# Designing an antibody Fv against an HTH gntR-type domain-containing protein

Target sequence: MVPTEGNTVPPRYRYEQIADDLAERIASGEFAPGSKLPSRRELIEHYGVTEPVIDRAMQILRIKGITETLPGVGVFVAE

Starting Fv, numbered sequentially along each chain: VH: EVQLVESGGGLVQPGGSLRLSCAASGLTLSDDKMSWVRQAPGKGLEWVSVFENDNIKKNADSVKGRFTISRDNSKNTLYLQMNSLRAEDTAVYYCARGHKSSALDVWGQGTTVTVSS VL: DIQMTQSPSSLSASVGDRVTITCRASQSIYNSLNWYQQKPGKAPKLLIYAASKLESGVPSRFSGSGSGTDFTLTISSLQPEDFAIYYCQEYDFLKSRYTFGPGTKVDIK

Structure prediction before any mutation:
Amino acid sequence: MVPTEGNTVPPRYRYEQIADDLAERIASGEFAPGSKLPSRRELIEHYGVTEPVIDRAMQILRIKGITETLPGVGVFVAE
Amino acid sequence: EVQLVESGGGLVQPGGSLRLSCAASGLTLSDDKMSWVRQAPGKGLEWVSVFENDNIKKNADSVKGRFTISRDNSKNTLYLQMNSLRAEDTAVYYCARGHKSSALDVWGQGTTVTVSS
Amino acid sequence: DIQMTQSPSSLSASVGDRVTITCRASQSIYNSLNWYQQKPGKAPKLLIYAASKLESGVPSRFSGSGSGTDFTLTISSLQPEDFAIYYCQEYDFLKSRYTFGPGTKVDIK
Repeated sequence: MVPTEGNTVPPRYRYEQIADDLAERIASGEFAPGSKLPSRRELIEHYGVTEPVIDRAMQILRIKGITETLPGVGVFVAE
Repeated sequence: EVQLVESGGGLVQPGGSLRLSCAASGLTLSDDKMSWVRQAPGKGLEWVSVFENDNIKKNADSVKGRFTISRDNSKNTLYLQMNSLRAEDTAVYYCARGHKSSALDVWGQGTTVTVSS
Repeated sequence: DIQMTQSPSSLSASVGDRVTITCRASQSIYNSLNWYQQKPGKAPKLLIYAASKLESGVPSRFSGSGSGTDFTLTISSLQPEDFAIYYCQEYDFLKSRYTFGPGTKVDIK
């Protein structure tokens, strides 16, 4: 499904907003390079969304190289 | 120039209600994280509420269930609806923008709320 | 919840003195620690963000250091306009909470 652009605020999917928010927090130093990000459950609770929405947001961060996933351990801010 | 201007403070009886406004100029509220911070006479700073986005709005425990933060993007204005006011809510109320590291880098001059009989 | 303490609660110093103020968090906050200056009757002013980064327009005599739980604000040579109350403040992402320290008053000696 393709979002429809509006006249005042461009539409963005919820997962894009979450990815942008996390990326900003990482860039500002709230989450340090090499540190572990909050778990999937914690992010679901914090943002008030479903697991697929968080999974998609985290995929964006991983594809952009902002985070790295260590299977069975967690998601980390890239060095 | 970037400016935040609070209004709506005043004298109110315990149990009463007030709505504070924070009008922004030189910045767009829909792009920023916004907070209310209060300071009782002779006391330190106390965070009250944050509006990060439409899905993330949080209150300090001391005001939970009584205060509601909201934003009107068409008026570029942040609000704090304060219900069931108590004497301990007496303070100067500042609105402030949260930016890098959620640091509060722009502050208004404050509006005074006095809750007394 | 995270508790913040500041040391000392107040101090007296002379113009030109090196002043050091500490802030301690009850648990690690990495570098999510900010410093503010507040003068009587005025709104607080941001000095330092992310523990050590100087806000635009703030004089270079102000510096911040630390990470984790222990943080320091240093004024390398105190000026007359620096007599104020200094607050540290942390942000907790998971709870979307801010916590201010109790403040440190810096008075003229």

All structures and binding changes described here are computational predictions, not measurements.

## CDR-H2 and CDR-L3

What does reversing a charge in CDR-H2 with heavy-chain E52K do?

Result: Predicted binding is weaker, so the starting design remains the running best. Neither design is placed reliably on the target, which leaves no contacts to explain the difference.

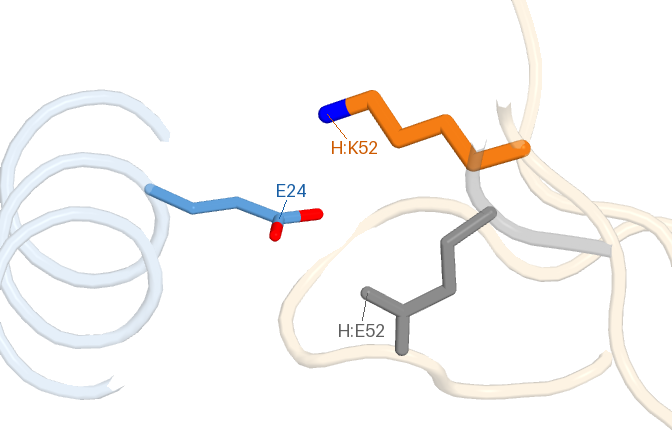
Heavy-chain E52K near target E24, with the old binder overlaid on the new pose, the old side chain gray, the new one orange and target residues blue. Each close-up shows one of several predicted models, with close polar atoms joined by dashes; a bond that most other predictions lack is treated as absent in the text.

How does a larger aromatic side chain in CDR-L3, light-chain F93W, fare?

Result: The calculation disfavors it. Tryptophan adds bulk and a hydrogen-bond donor, but the pose is too uncertain to show whether either matters.

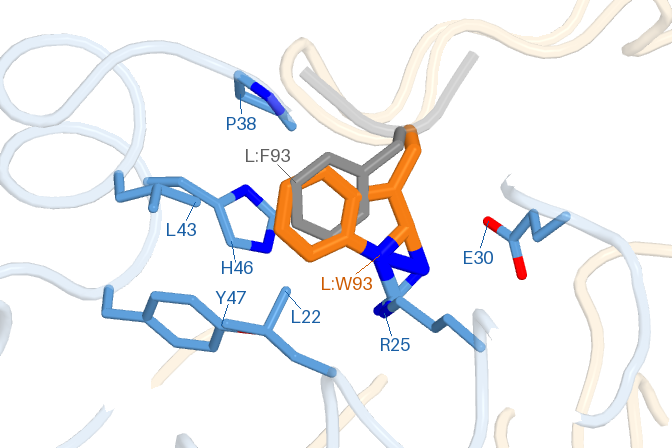
Light-chain F93W with target R25, P38, L43, H46 and Y47.

What about an aliphatic side chain at the same position, light-chain F93L?

Result: This variant also comes out behind in the prediction. Leucine is hydrophobic but has no ring, so hydrophobicity alone may be insufficient, although no dependable structure supports that inference.

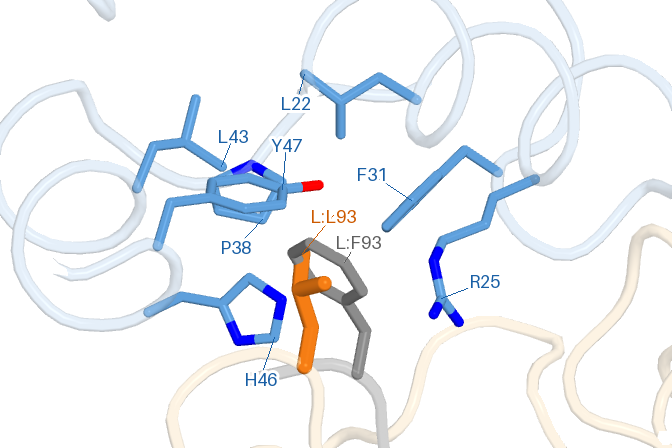
Light-chain F93L with target R25, F31, P38, L43 and H46.

## CDR-H3, CDR-L3 and the neighboring loops

What happens when three loops change together, in heavy-chain K33S + heavy-chain S101E + light-chain S96N?

Result: The combination is predicted to be deleterious. Removing a lysine from CDR-H1 and adding a glutamate to CDR-H3 makes the antibody more negative, while CDR-L3 gains an amide. The binding mode stays unresolved, and the effects cannot be separated.

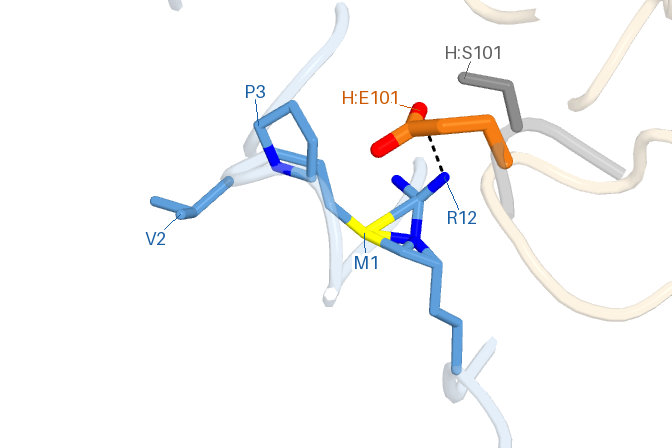
Heavy-chain S101E near target M1, V2, P3 and R12, with the old binder overlaid on the new pose.

Does adding a hydroxyl to the CDR-L3 ring, light-chain F93Y, make a difference?

Result: Predicted binding is weaker. Tryptophan, leucine and tyrosine each trail phenylalanine, which may reflect a preference for a nonpolar ring of its size. There are no trustworthy contacts to check this against.

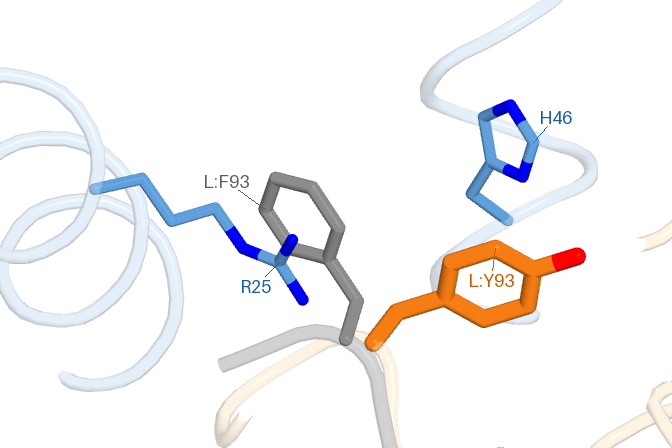
Light-chain F93Y near target R25 and H46, with the old binder overlaid on the new pose.

What comes of enlarging a serine in both CDR-H3 and CDR-L3, with heavy-chain S102R + light-chain S96Y?

Result: The pair is disfavored by the calculation. Arginine and tyrosine need much more room than serine, but without a settled pose, crowding is only a guess.

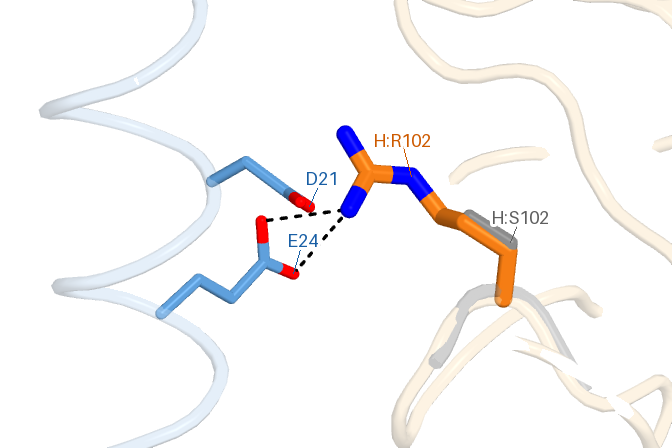
Heavy-chain S102R near target D21 and E24, with the old binder overlaid on the new pose.

How do the same loops respond to heavy-chain S102G + heavy-chain A103R + light-chain D92S?

Result: These replacements are predicted to be harmful together. Glycine allows more backbone freedom, and the other changes make the loops more positive. How any of this affects the interface is unclear.

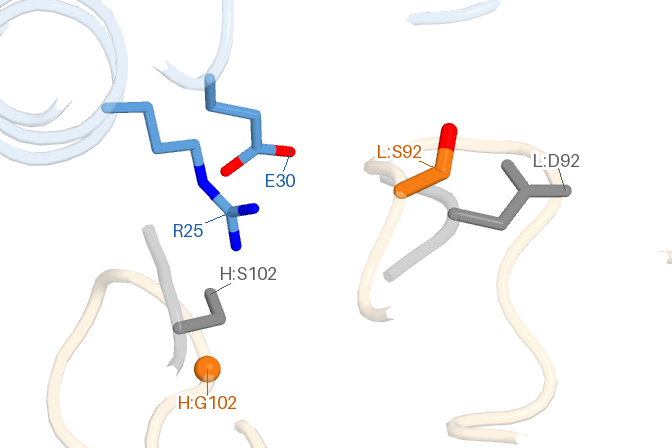
Heavy-chain S102G and light-chain D92S with target R25 and E30.

What if the earlier leucine is paired with a longer polar residue in CDR-L1, as light-chain S32Q + F93L?

Result: The prediction puts this variant behind the running best. Glutamine does not make up for a replacement already disfavored alone, and the antibody's placement remains doubtful.

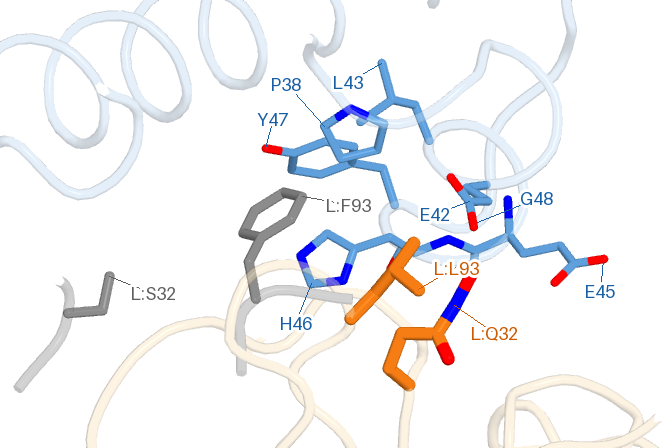
Light-chain S32Q and F93L with target P38, E42, L43, H46 and Y47.

What does shortening the acidic side chain in CDR-H2, heavy-chain E52D, do?

Result: Binding is predicted to be weaker. Since both aspartate and lysine trail glutamate, reach may matter here as well as charge, though no reliable pose identifies a partner.

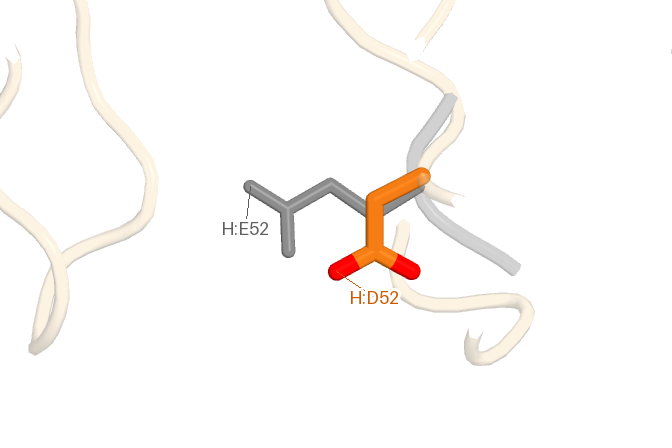
Heavy-chain E52D, with the old binder overlaid on the new pose and no target residue close enough to draw.

How does light-chain Y30T + F93T + S96L, spanning CDR-L1 and CDR-L3, compare?

Result: It is predicted to be deleterious. Two aromatic residues become small threonines, possibly giving up packing surface that the new leucine cannot replace. The modelled complex is too uncertain to confirm this.

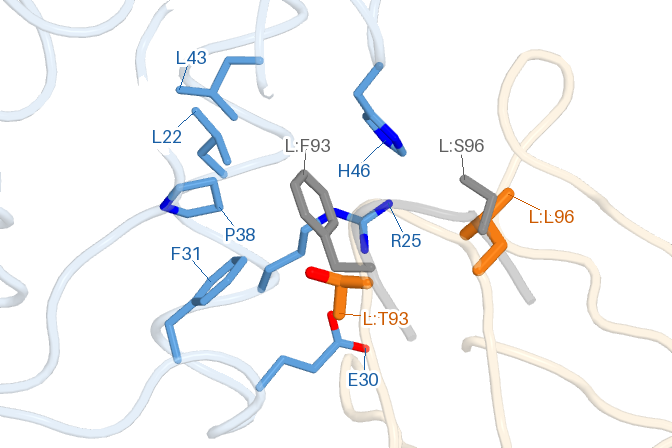
Light-chain F93T and S96L with target R25, F31, P38, L43 and H46.

What follows from placing opposite charges in CDR-H3 and CDR-L3 while removing a ring, in heavy-chain S102R + light-chain Y91A + light-chain S96D?

Result: The calculation disfavors the set, again without a credible pose. Both variants containing heavy-chain S102R have lost, but each carries other replacements, so the arginine cannot be blamed alone.

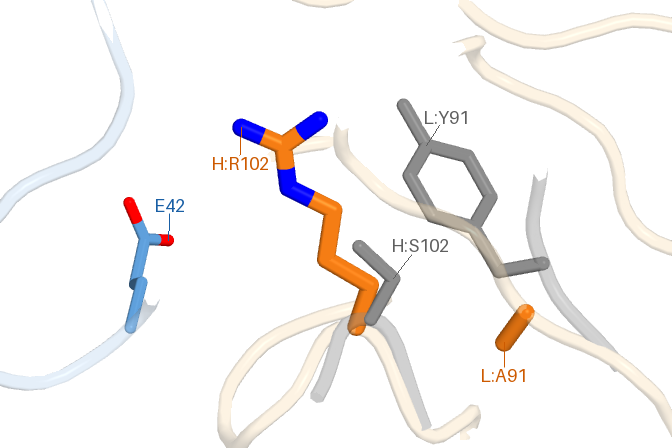
Light-chain Y91A and heavy-chain S102R with target E42, the old binder overlaid on the new pose.

What about changing adjacent CDR-L3 residues with light-chain Y91H + D92L?

Result: Predicted binding weakens. One position gets a smaller, more polar ring and the other trades a charge for a hydrophobic group, but no firm contacts account for the outcome.

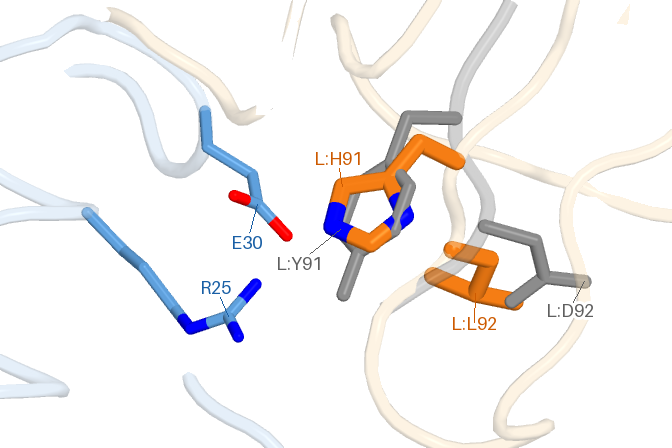
Light-chain Y91H and D92L with target R25 and E30.

How does adding a ring to CDR-H2 and removing one from CDR-L3 fare, in heavy-chain N55Y + heavy-chain I56L + light-chain F93A?

Result: It comes out behind in the prediction, and the starting design is still the running best. Every variant lacking light-chain F93 has been disfavored, although here the heavy-chain replacements and an uncertain pose obscure the cause.

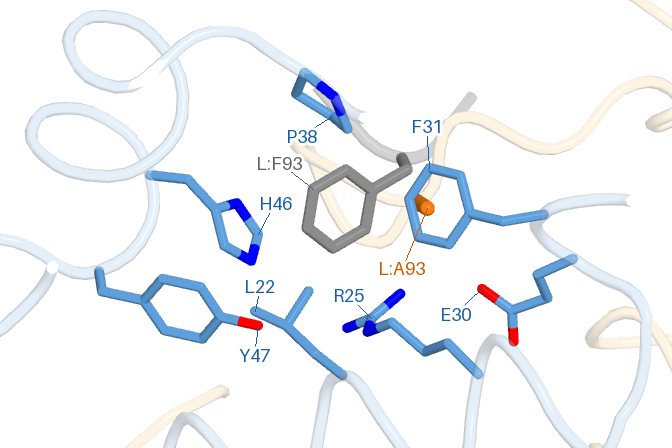
Light-chain F93A with target R25, F31, P38, H46 and Y47.

## Light-chain positions 94 and 96

What happens when CDR-L3 gains a positive charge and a branched hydroxyl side chain, through light-chain L94R + S96T?

Result: Predicted binding is much stronger, and both replacements enter the running best. Where the starting design has no reliable placement, this variant has a defined interface. Light-chain R94 rests against target E42, while light-chain T96 hydrogen-bonds to target H46 and packs against it.

Threonine keeps serine's hydroxyl and adds a methyl group, which plausibly lets it meet the histidine with both polar and nonpolar atoms. Arginine might suit the acidic E42, but the modelled contact is packing rather than a salt bridge. Because the replacements arrive together, neither can take sole credit.

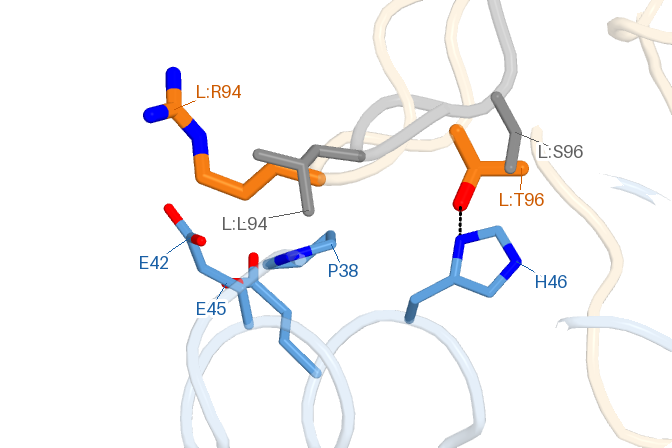
Light-chain L94R and S96T with target P38, E42, E45 and H46.

On this background, what do two tyrosines and an aspartate do, in heavy-chain N55Y + heavy-chain S101Y + light-chain T96D?

Result: The variant is strongly disfavored by the calculation and is dropped. In the running best, heavy-chain N55 only grazes target R14 and Y47, heavy-chain S101 lightly brushes target S28 and E30, and light-chain T96 engages target H46. After the replacements, the antibody can no longer be placed with confidence.

Aspartate may be unable to reproduce threonine's fit against the histidine, or the tyrosines may be too large for their sites. The combination does not distinguish these explanations.

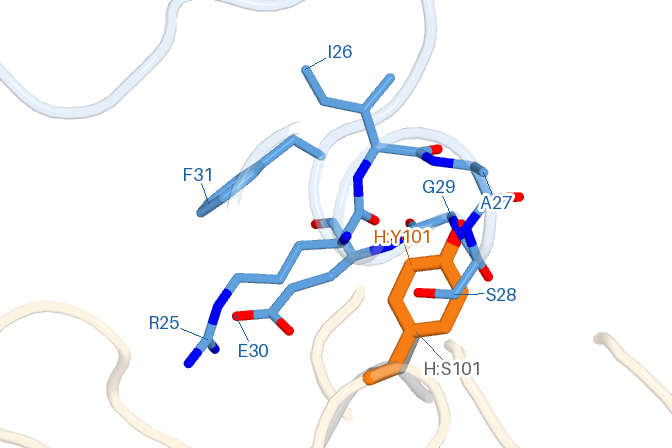
Heavy-chain S101Y near target R25 through F31, with the variant overlaid on the earlier design's pose.

## CDR-L1 and the heavy-chain loops

What is the effect of a larger, aromatic residue in CDR-L1, light-chain L33Y?

Result: It is predicted to be beneficial and joins the running best. Neither leucine nor tyrosine makes a persistent contact with the target, so direct interactions do not explain the gain. An indirect effect on the shape of CDR-L1 is one possibility.

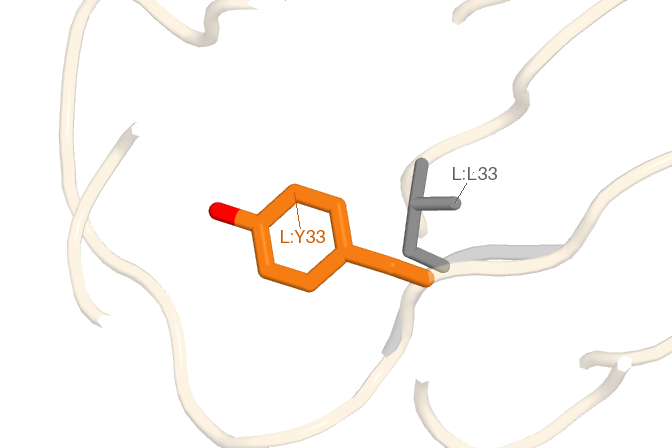
Light-chain L33Y, with no target residue close enough to draw.

How do serines in CDR-H2 and CDR-L3, heavy-chain I56S + light-chain D92S, compare?

Result: Predicted binding is far weaker, and neither replacement is kept. Heavy-chain I56 packs against target H46 and Y47, which serine scarcely reaches. Light-chain position 92 has no lasting target contact before or after. Elsewhere, heavy-chain E52 loses its hydrogen bond to target H46, while new ones link the heavy-chain D54 backbone to target R14 and light-chain S32 to target E30.

A reasonable inference is that the target's rings need a substantial hydrophobic neighbor, and that new polar contacts do not compensate for its loss. A contribution from light-chain D92S cannot be excluded.

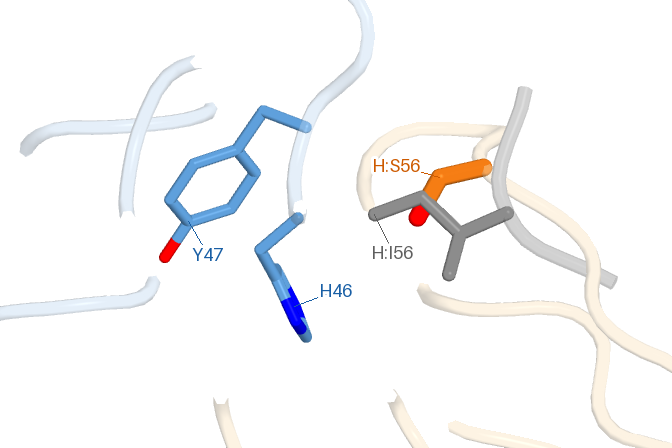
Heavy-chain I56S with target H46 and Y47.

What happens when CDR-H2 and CDR-H3 are trimmed and CDR-L3 regains its leucine, in heavy-chain N53S + heavy-chain K100G + light-chain R94L?

Result: This variant comes out ahead in the prediction and becomes the running best. Heavy-chain K100 gives up its packing and salt bridge with target E24, and the new glycine forms a backbone-to-backbone hydrogen bond with target R25. Glycine's flexibility may let the loop adopt that geometry. Heavy-chain position 53 makes no consistent target contact either way. Light-chain L94 lies against target E42 as arginine did, suggesting that a positive charge is dispensable there.

The light chain also adjusts: Y30, Y49 and Y91 gain packing against target L37, S28 and E30, respectively. Meanwhile, light-chain Y30 loses its hydrogen bond to target E42, and light-chain N31 loses those to the backbone of target G29 and E30. The new contacts may outweigh the lost ones, but no single replacement is isolated as the cause.

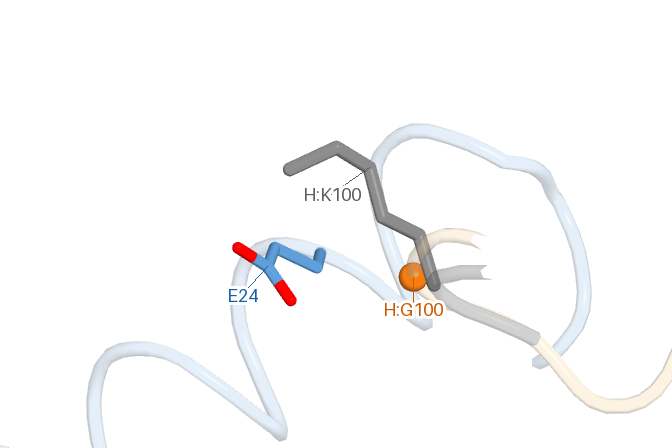
Heavy-chain K100G with target E24.

## The whole interface

The overall best design carries heavy-chain N53S + K100G and light-chain L33Y + S96T, and its predicted binding is much stronger than that of the start.

Final sequence: VH: EVQLVESGGGLVQPGGSLRLSCAASGLTLSDDKMSWVRQAPGKGLEWVSVFESDNIKKNADSVKGRFTISRDNSKNTLYLQMNSLRAEDTAVYYCARGHGSSALDVWGQGTTVTVSS VL: DIQMTQSPSSLSASVGDRVTITCRASQSIYNSYNWYQQKPGKAPKLLIYAASKLESGVPSRFSGSGSGTDFTLTISSLQPEDFAIYYCQEYDFLKTRYTFGPGTKVDIK

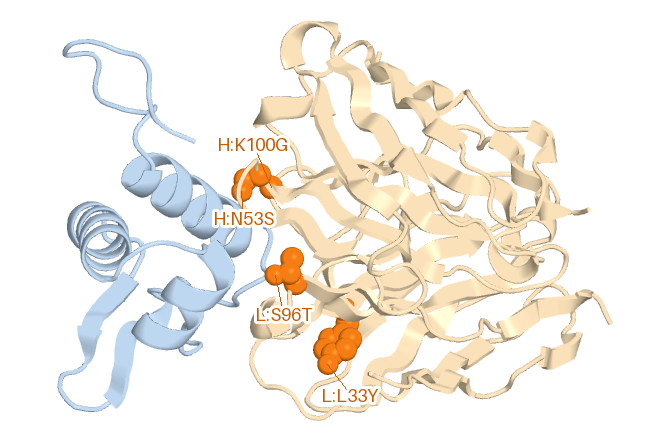
The whole final complex, with the target pale blue, the binder pale orange and side chains that differ from the start as orange spheres.

In this confidently modelled interface, the predictions favor nonpolar packing combined with well-placed hydrogen bonds around target H46. Light-chain F93 nestles among target R25, F31, P38, L43, H46 and Y47, and its backbone hydrogen-bonds to H46. Phenylalanine is preferred there over tryptophan, leucine and tyrosine, at least on the starting background. Around it, the favored design has hydrophobic heavy-chain I56 against target H46 and Y47, the small hydroxyl-bearing light-chain T96 against H46, and light-chain L94 against target E42.

Near target R25, the predictions favor glutamate at heavy-chain 52, which forms a salt bridge with R25 and a hydrogen bond with target H46. Heavy-chain G100 contributes through its backbone. Heavy-chain K33 forms a salt bridge with target D21 and packs against R25 despite their like charges.

Along the target's S28 to F31 stretch and at L37 and P38, the favored design uses light-chain Y30, Y49 and Y91 for aromatic packing. Small residues sit close in, with light-chain A50 against target G29, and light-chain S32 and heavy-chain S102 at target E30. Light-chain K53 hydrogen-bonds to the backbone of target S28.

The predictions argue most directly against replacing light-chain F93 and against shortening heavy-chain E52 or reversing its charge. They also caution against shrinking heavy-chain I56, making light-chain 96 acidic, or adding bulk at heavy-chain 101 to 103, although that evidence comes only from combined replacements.